Student: The target is a fibronectin type-III domain of human receptor-type tyrosine-protein phosphatase beta: AVKNIHISPNGATDSLTVNWTPGGGDVDSYTVSAFRHSQKVDSQTIPKHVFEHTFHRLEAGEQYQIMIASVSGSLKNQINVVGRTVPASVQGV

The starting antibody Fv, with heavy (HC) and light (LC) chains each numbered sequentially, is: VH: QITLKESGPTLVKPTQTLTLTCTFSGFPPDLQFIVDSWIRQPPGKALEWLALISWDDHKANNPSLKSRLTVTKDTSKNQVVLTMTNMDPVDTATYYCARRDLTDNKDYWGQGTLVTVSS VL: DIQMTQSPSSLSTSVGDRVTITCRASQGVRKYLAWYQQKPGKAPKLLIYEATNLQSGVASRFSGSGSGTDFTFTISSLQPEDVATYFCQQLFKEPLTFGQGTKLEIK

In silico complex, binder last:
């Protein structure tokens, strides 16, 4: 499984950035996925030398479950973290 | 072998409460990222989504049925339970439970159980 | 609630023909649309998830396209075993509504 996972909206209402370090062993790729309750919101295959991904077009002020899986052939090892987008601002005049 | 089985009464009288149980067999314990749903189908008509309960205890009910629906789970028994109050003859339908695994998009359905509501 | 409108409601065509069924959402649902096949007396079977992805074990003659509000389900060459009712379902926003269904028959 990957280590040193950090997830942050970086001030955004509609995105979350996750980064990690490799857990060890040979990795062919990573699969990163975002879930909101009953829905897989996004899933991407990440090259083995990339350790960051930003999920876009998320709902403001919502909690997301993020899965990061290390993939080697038919083997997977995953870890899950929780992130939250910034709530939307009240529109002022 | 993976199976889902709906169980409960097949005949209920108007105004009674229906309780249906979906029993899951053949799944690993402590499964994450799954969504369990109840769907019904009146004879010869369209599918109607009723309710769901997710691995993280999120619940949702079809608002057209207002407060008539309650969905719960008992992880120790591998069961999800639908309770529907104030049954009426228009609620006569085949009731299905289904599980969706969000990680691989595999979908599992029970065979359905016909519930007839009549006086 | 997001309404899902399928068209046509029924269709009768010949073996080997191309079949097209459409599904329109009253609000955008992005890619979160599924297509199901239901044969008489059976539970629905998922054919297409996320609008375009073929479920494992499903024949390659089935396909899906579209995003947002307008979706199309296609059978490239109709086979006798494809006689069924087909449903779309949006999975974007609860309640996770189904279309009214399209009954497919062979002439």
């Amino acid at each position: 499984a990957v280590k040193n996972i950090h997830i942050s909206p970086n001030g955004a209402t509609d995105s979350l950035t996750v980064n990690w370090t490799p857990g060890g062993g040979d990795v062919d790729s990573y699969t990163v996925s975002a879930f909101r309750h009953s829905q897989k919101v996004d899933s991407q295959t990440i090259p083995k030398h990339v350790f960051e991904h930003t999920f876009h077009r998320l709902e403001a002020g919502e909690q997301y479950q993020i899965m990061i899986a290390s993939v080697s052939g038919s083997l997977k090892n995953q870890i899950n973290v929780v992130g939250r987008t910034v709530p939307a601002s009240v529109q002022g005049v | 072998q993976i199976t889902l089985k709906e169980s409960g009464p097949t005949l209920v009288k108007p105004t009674q409460t229906l309780t249906l149980t979906c029993t899951f067999s053949g799944f690993p314990p402590d499964l994450q990222f799954i969504v369990d749903s109840w769907i019904r189908q009146p004879p010869g008509k369209a599918l109607e989504w009723l309710a769901l309960i997710s691995w993280d205890d999120h619940k949702a009910n079809n608002p057209s049925l207002k407060s008539r629906l309650t969905v719960t789970k008992d992880t120790s028994k591998n069961q999800v339970v639908l309770t529907m109050t104030n049954m009426d003859p228009v609620d006569t339908a085949t009731y299905y439970c289904a599980r969706r695994d969000l990680t691989d998009n595999k979908d599992y359905w029970g065979q359905g159980t016909l519930v007839t509501v009549s006086s | 609630d997001i309404q899902m409108t399928q068209s046509p409601s029924s269709l009768s065509t010949s073996v080997g023909d191309r079949v097209t069924i459409t599904c329109r959402a009253s609000q955008g649902v992005r890619k979160y649309l599924a297509w199901y096949q239901q044969k008489p007396g059976k539970a629905p079977k998922l054919l297409i998830y996320e609008a375009t992805n073929l479920q494992s074990g499903v024949a390659s003659r089935f396909s899906g396209s579209g995003s947002g509000t307008d979706f199309t389900f296609t059978i490239s060459s109709l086979q006798p075993e494809d006689v069924a009712t087909y449903f779309c379902q949006q999975l974007f926003k609860e309640p996770l509504t189904f279309g009214q269904g399209t009954k497919l028959e062979i002439k």

Tutor: Nothing here is measured in a lab; both the structures and the effects on binding are computed predictions.

Student: Is HC p.Leu102Phe a predicted gain or loss for binding?

Tutor: Seemingly a loss. In the starting design, our template, HC Leu102 in CDR-H3 rests against target Phe35, Ser38 and Gln39, and its backbone hydrogen-bonds to target Lys40. With phenylalanine, no reliable pose emerges. Perhaps the rigid ring fits poorly there.

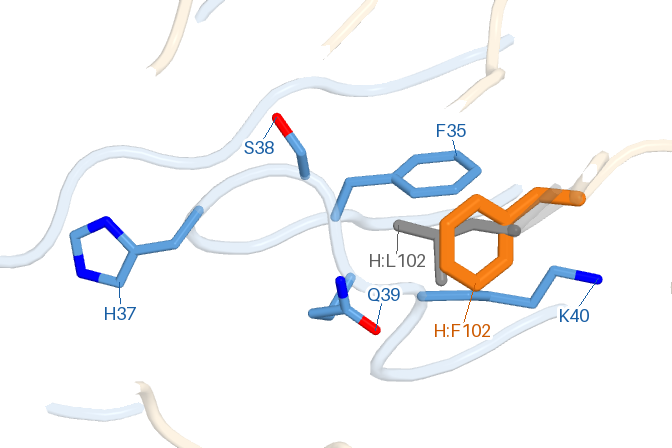
HC p.Leu102Phe, old side chain gray and new orange, with target Phe35 and His37 through Lys40 in blue. Dashes in these pictures mark polar contacts in a single prediction; the text goes by what most predictions agree on, which may be fewer bonds.

Student: Is HC p.Asn105Met expected to bind more strongly than the template, or more weakly?

Tutor: Neither; predicted binding is equivalent. This CDR-H3 asparagine only grazes target Lys40. Methionine packs against that lysine, but the backbone hydrogen bond from HC Thr103 to it disappears, so the changes may cancel. A tie leaves the template as it is.

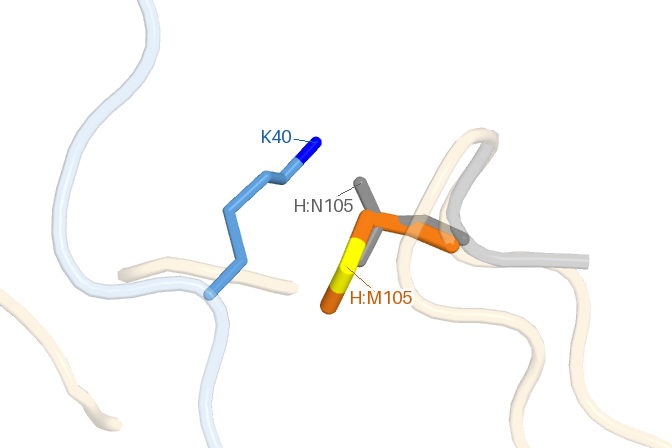
HC p.Asn105Met with target Lys40.

Student: Would I regret ordering HC p.Leu52Asp?

Tutor: Probably; modelled binding gets worse. HC Leu52 in CDR-H2 lightly brushes target Ser38, and the aspartate variant cannot be placed with confidence. So faint a contact explains little, though a charge could be costly if partly shielded from water.

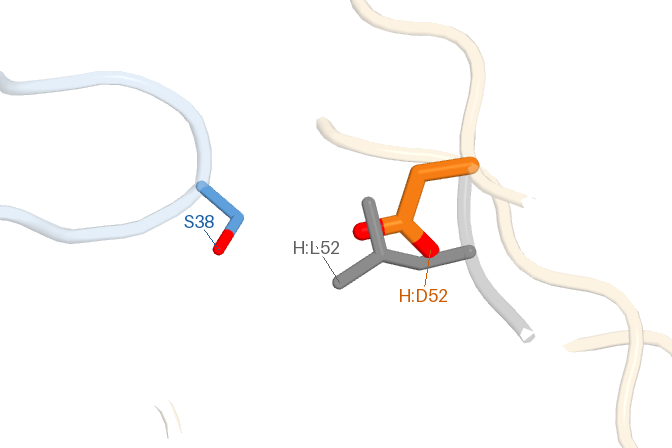
HC p.Leu52Asp with target Ser38.

Student: How does HC p.Ser54Ile compare with the template in predicted affinity?

Tutor: It falls short. The small CDR-H2 serine just reaches target His37, and with isoleucine the pose is uncertain. My inference is that a bulkier, branched side chain lacks room beside this target loop.

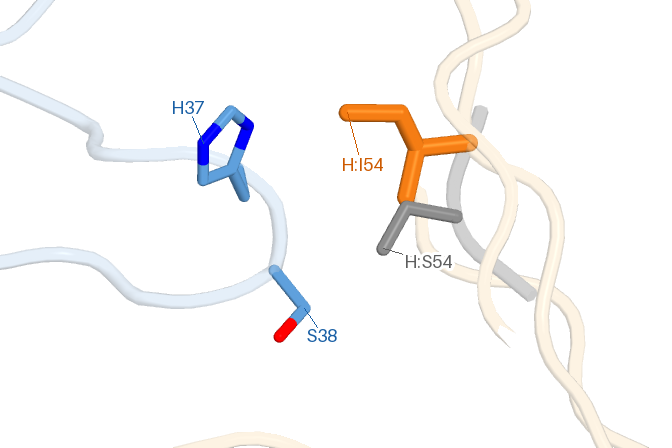
HC p.Ser54Ile with target His37 and Ser38.

Student: Is HC p.Thr103Pro/LC p.Glu50Asp an improvement?

Tutor: No, it's predicted to be on par. In CDR-H3, proline keeps threonine's backbone hydrogen bond to target Lys40 and adds packing against target Phe35. In CDR-L2, the shorter aspartate gives up glutamate's marginal contact with target Lys40. Their separate effects are unknown, and neither is kept.

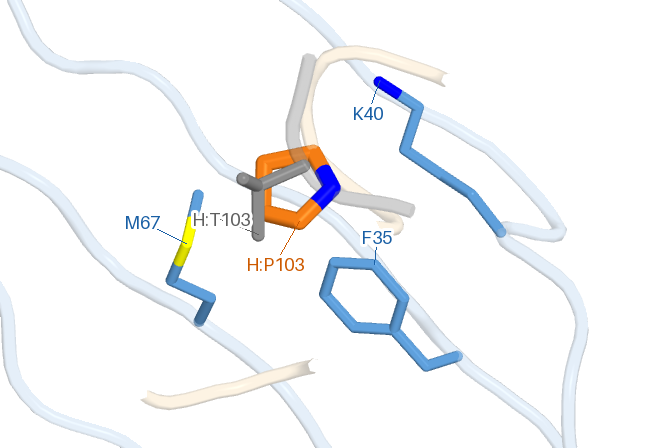
HC p.Thr103Pro with target Phe35, Lys40 and Met67.

Student: Does HC p.Leu102Ala leave predicted affinity intact?

Tutor: No, it drops. The variant has no dependable pose, but alanine is presumably too short to reproduce leucine's packing against target Phe35, Ser38 and Gln39. Shrinking this side chain appears to hurt, as enlarging it does.

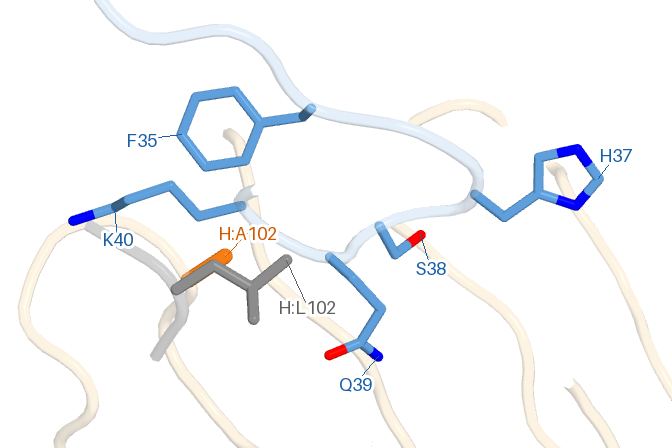
HC p.Leu102Ala with target Phe35 and His37 through Lys40.

Student: In your view, is HC p.Leu102Met a gain or a loss?

Tutor: Seemingly a loss in computed binding. Leucine's seat against target Phe35, Ser38 and Gln39 again gives way to an uncertain pose. Methionine is hydrophobic and similar in size, but unbranched and more flexible, which suggests that shape matters here too.

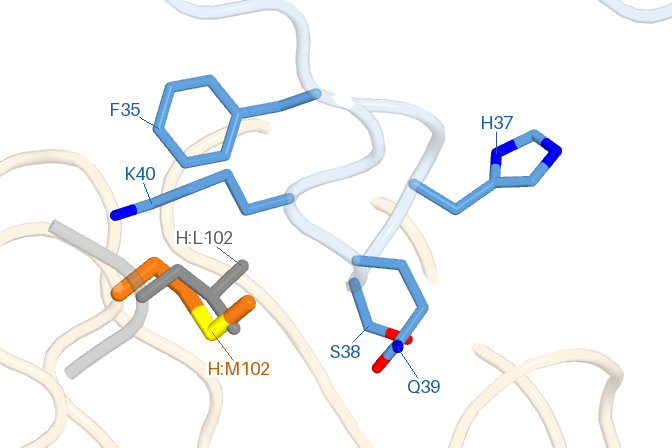
HC p.Leu102Met with target Phe35 and His37 through Lys40.

Student: Which describes HC p.Trp55Arg, a stronger or a weaker predicted binder?

Tutor: A far weaker one. HC Trp55 in CDR-H2 lies against target His37 and Gln65, whereas the arginine variant finds no convincing placement. A flexible, charged chain probably cannot stand in for the broad indole face.

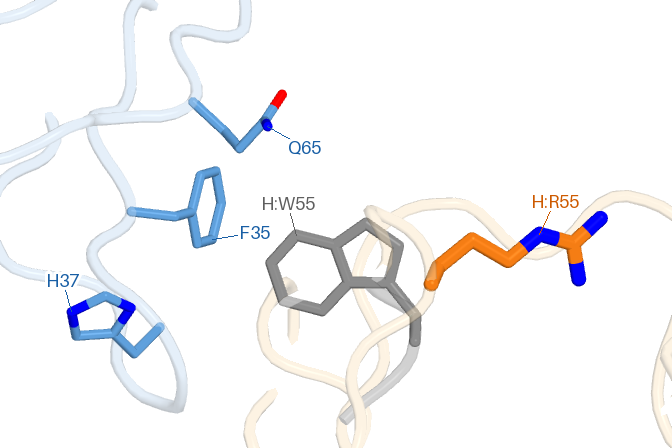
HC p.Trp55Arg with target Phe35, His37 and Gln65.

Student: Is HC p.Leu102Tyr something I'd regret ordering?

Tutor: Probably; predicted binding gets much worse. There is no trustworthy pose to inspect. Where leucine meets target Phe35, Ser38 and Gln39, tyrosine may combine phenylalanine's awkward bulk with a hydroxyl that is costly to bury.

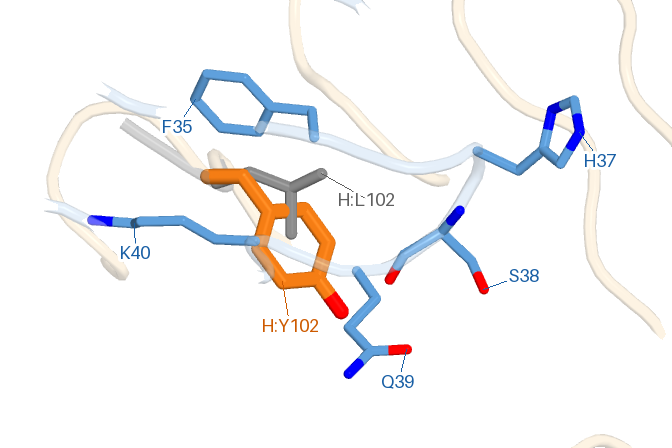
HC p.Leu102Tyr laid onto the template's pose, with target Phe35 and His37 through Lys40.

Student: How does HC p.Thr103Val/LC p.Tyr32Phe compare with the template?

Tutor: It outperforms it in predicted affinity, and both replacements enter the template. Each removes a hydroxyl. HC Val103 packs against target Met67, where threonine instead makes a backbone hydrogen bond to target Lys40. In CDR-L1, LC Tyr32 packs against target Gln39 and Val41 and bonds to the latter's backbone, while phenylalanine only skims target Gln39 and Lys40.

Elsewhere, HC His58 gains a hydrogen bond to target His37, HC Leu102 loses its packing with target Ser38, and LC Arg30 loses its bond to the backbone of target Arg57. Valine plausibly suits the nonpolar methionine, but neither replacement can be credited alone.

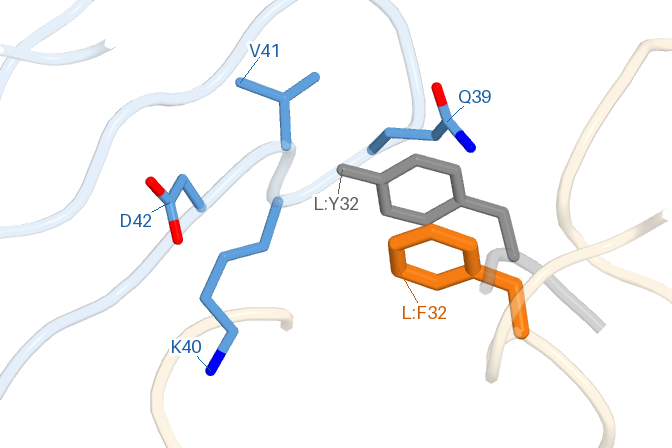
LC p.Tyr32Phe with target Gln39, Lys40, Val41 and Asp42.

Student: Is LC p.Phe92Gly an improvement over that template?

Tutor: Yes, a predicted improvement, and it is carried forward. This CDR-L3 position hardly meets target Gln39 with either residue, so local contacts don't explain it. Across the interface, HC Asp56 gains hydrogen bonds to the side chain and backbone of target His37, HC His58 loses its bond there, and HC Val103 gains packing with target Phe35. Removing the ring may let the loops settle differently.

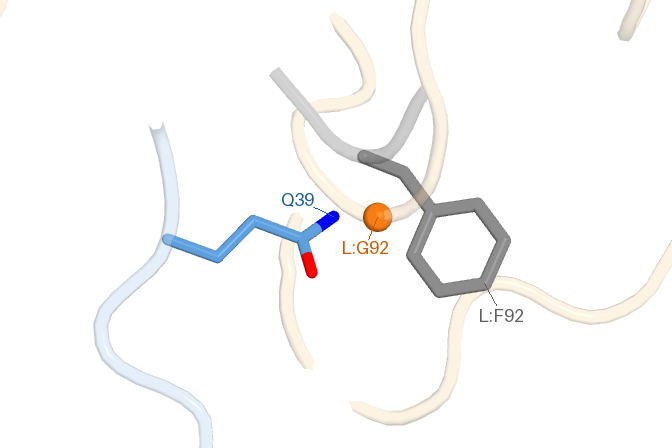
LC p.Phe92Gly with target Gln39.

Student: Does HC p.Asp56His leave computed affinity intact?

Tutor: Yes, it's intact. In CDR-H2, histidine keeps the hydrogen bond to the backbone of target His37, loses the one to its side chain, and leans on target Gln65. HC Trp55 gains a bond to target Asn80, but HC Phe33 stops packing against target Gln65, as does HC Val103 against target Phe35 and Met67. It looks like an even trade, and aspartate stays.

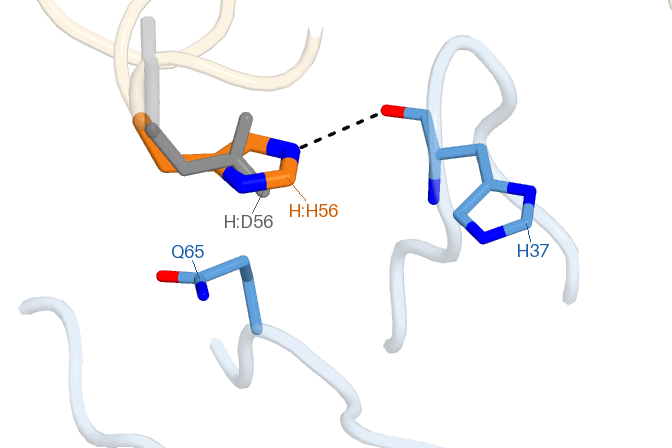
HC p.Asp56His with target His37 and Gln65, the old binder laid onto the new pose.

Student: Would you call HC p.Leu102Asn/LC p.Leu91Thr a gain or a loss?

Tutor: Seemingly a large loss in predicted binding. HC Asn102 still meets target Phe35 and bonds to the backbone of target Ser38, but lacks leucine's packing with target Gln39 and backbone bond to target Lys40. LC position 91, in CDR-L3, grazes target Gln39 either way. HC Asp56 trades its bonds to target His37 for one to target Ser38, against which HC Leu52 no longer packs. The polar asparagine is a natural suspect, though the pair doesn't isolate it.

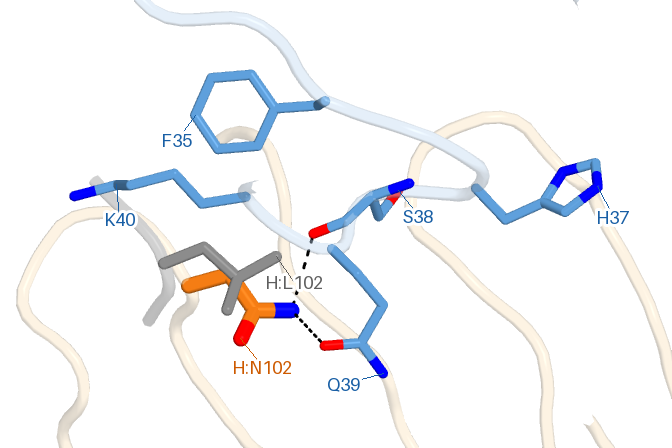
HC p.Leu102Asn with target Phe35 and His37 through Lys40.

Student: Is HC p.Asp30Gly modelled as a stronger or a weaker binder?

Tutor: A stronger binder, and it becomes the template. Neither residue at this CDR-H1 position makes lasting contact with the target, yet HC Ser54 and Asp56 both gain packing against target His37. The effect seems indirect, perhaps through glycine's backbone freedom or the removal of a charge.

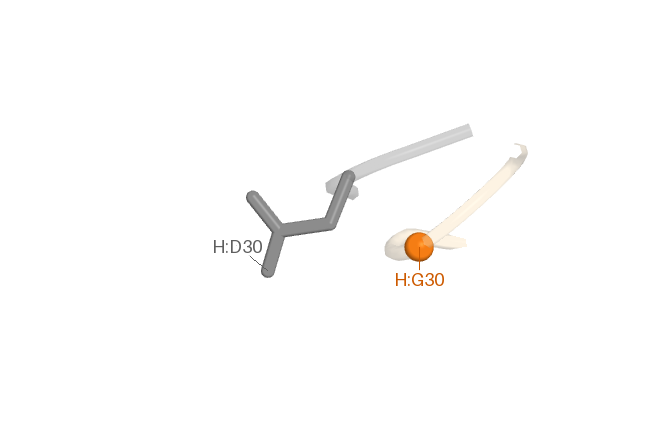
HC p.Asp30Gly, the old binder laid onto the new pose, with no target residue near enough to draw.

Student: Would I regret ordering HC p.Asp56Tyr?

Tutor: Not really; expected binding is unchanged, and so is the template. Of aspartate's contacts with target His37, tyrosine keeps only the bond to the backbone, and it adds packing with target Gln65. HC Trp55 takes over from HC Gln32 in bonding to target Asn80, while HC Phe33 and Ser54 lose their packing with target Gln65 and His37, respectively. As with histidine, the preserved backbone bond may explain the tolerance.

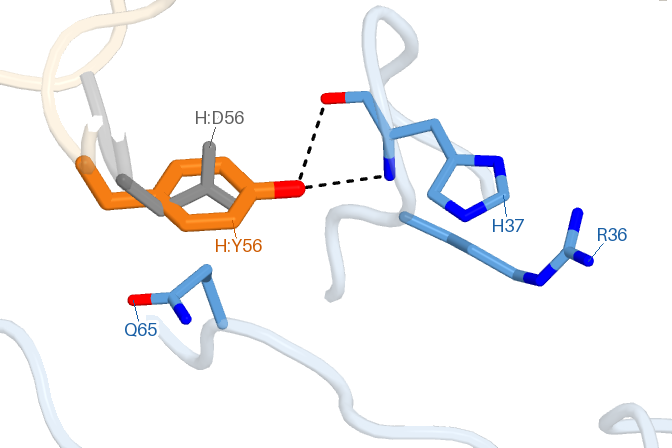
HC p.Asp56Tyr with target Arg36, His37 and Gln65, the old binder laid onto the new pose.

Student: How does HC p.Pro29Arg compare in predicted affinity?

Tutor: It matches the template closely and isn't adopted. Neither proline nor arginine at this CDR-H1 position steadily engages the target, which is probably why such different chemistry matters so little.

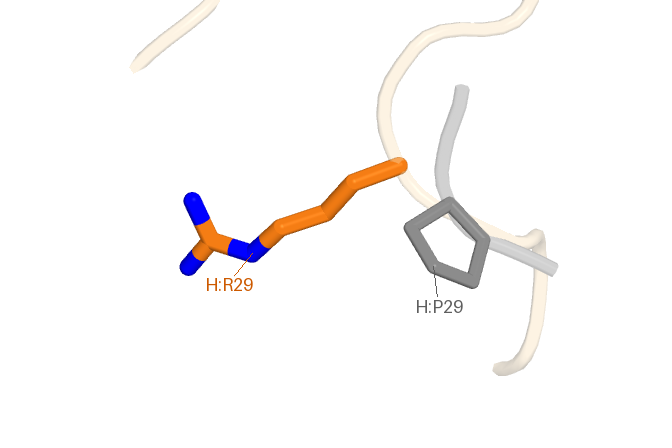
HC p.Pro29Arg, with no target residue near enough to draw.

Student: Is HC p.Phe33Gly an improvement?

Tutor: No, it's a large setback in predicted binding. The CDR-H1 ring packs against target Phe35 and Gln65, whereas glycine merely brushes target Met67. Also lost are the HC Gln32 bond to target Asn80, HC Trp55 packing with target Arg36, and the backbone bond that HC Val103 makes to target Lys40 in this template. LC Phe32 gains packing with that lysine, apparently too little to offset the missing aromatic surface.

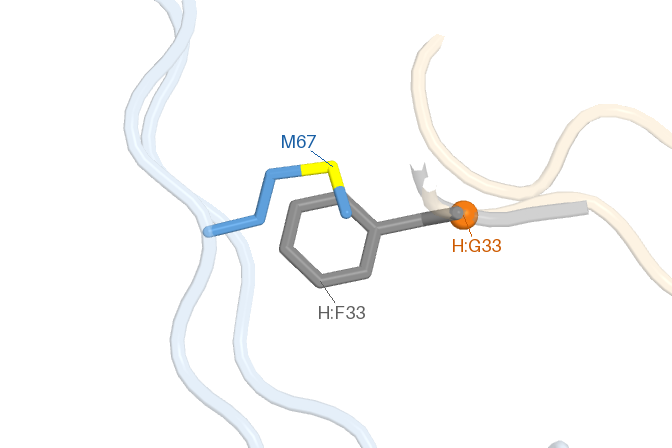
HC p.Phe33Gly with target Met67, the old binder laid onto the new pose.

Student: Does HC p.Trp55Gln leave modelled affinity intact?

Tutor: No, it drops sharply. In this template, tryptophan spans target Phe35, Arg36 and Gln65 and hydrogen-bonds to the backbone of target His37. Glutamine sustains no contact. HC Ser54 and Asp56 also lose packing with target His37, and HC Val103 with target Phe35. Together with the arginine result, this suggests that hydrogen-bonding ability cannot replace the large ring.

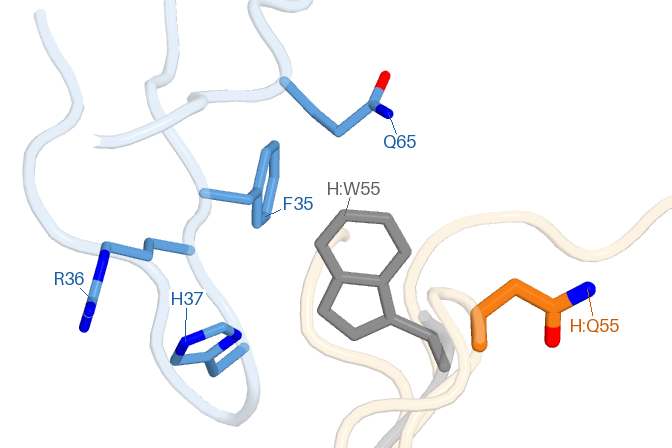
HC p.Trp55Gln with target Phe35, Arg36, His37 and Gln65.

Student: Which design comes out best overall?

Tutor: The one carrying HC p.Asp30Gly/HC p.Thr103Val/LC p.Tyr32Phe/LC p.Phe92Gly. It is predicted to bind far better than the start, with a confidently modelled interface. Its sequence is: VH: QITLKESGPTLVKPTQTLTLTCTFSGFPPGLQFIVDSWIRQPPGKALEWLALISWDDHKANNPSLKSRLTVTKDTSKNQVVLTMTNMDPVDTATYYCARRDLVDNKDYWGQGTLVTVSS VL: DIQMTQSPSSLSTSVGDRVTITCRASQGVRKFLAWYQQKPGKAPKLLIYEATNLQSGVASRFSGSGSGTDFTFTISSLQPEDVATYFCQQLGKEPLTFGQGTKLEIK

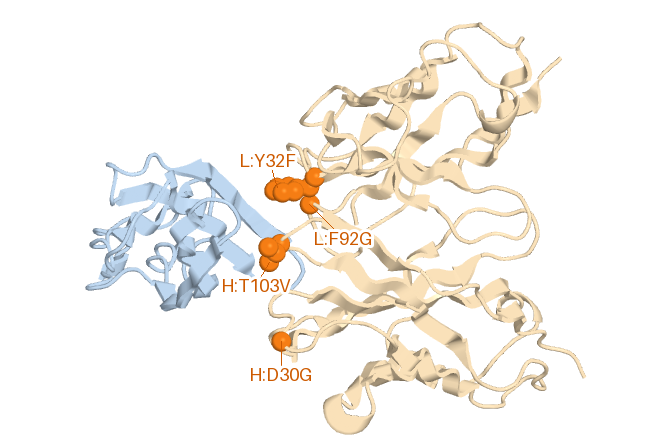
The whole final complex, target pale blue and binder pale orange, with side chains that differ from the start as orange spheres.

Student: So what does this target want from a binder?

Tutor: The predictions favor well-fitted hydrophobic side chains around target Phe35: an aromatic ring at HC Phe33, a broad indole at HC Trp55, and branched HC Leu102, whose backbone also bonds to target Lys40. Hydrogen bonds surround that core, from HC Asp56 to target His37, LC Glu94 to target Ser38, and HC Gln32 to target Asn80. HC position 56 also accepts histidine or tyrosine, while the other two are untested.

They also favor nonpolar HC Val103 and LC Phe32, taken as a pair, and glycine at HC 30 and LC 92, which seems to help indirectly. They argue against aspartate at HC 52, bulky isoleucine at HC 54, removing the rings at HC 33 or 55, and exchanging HC Leu102 even for another hydrophobic residue.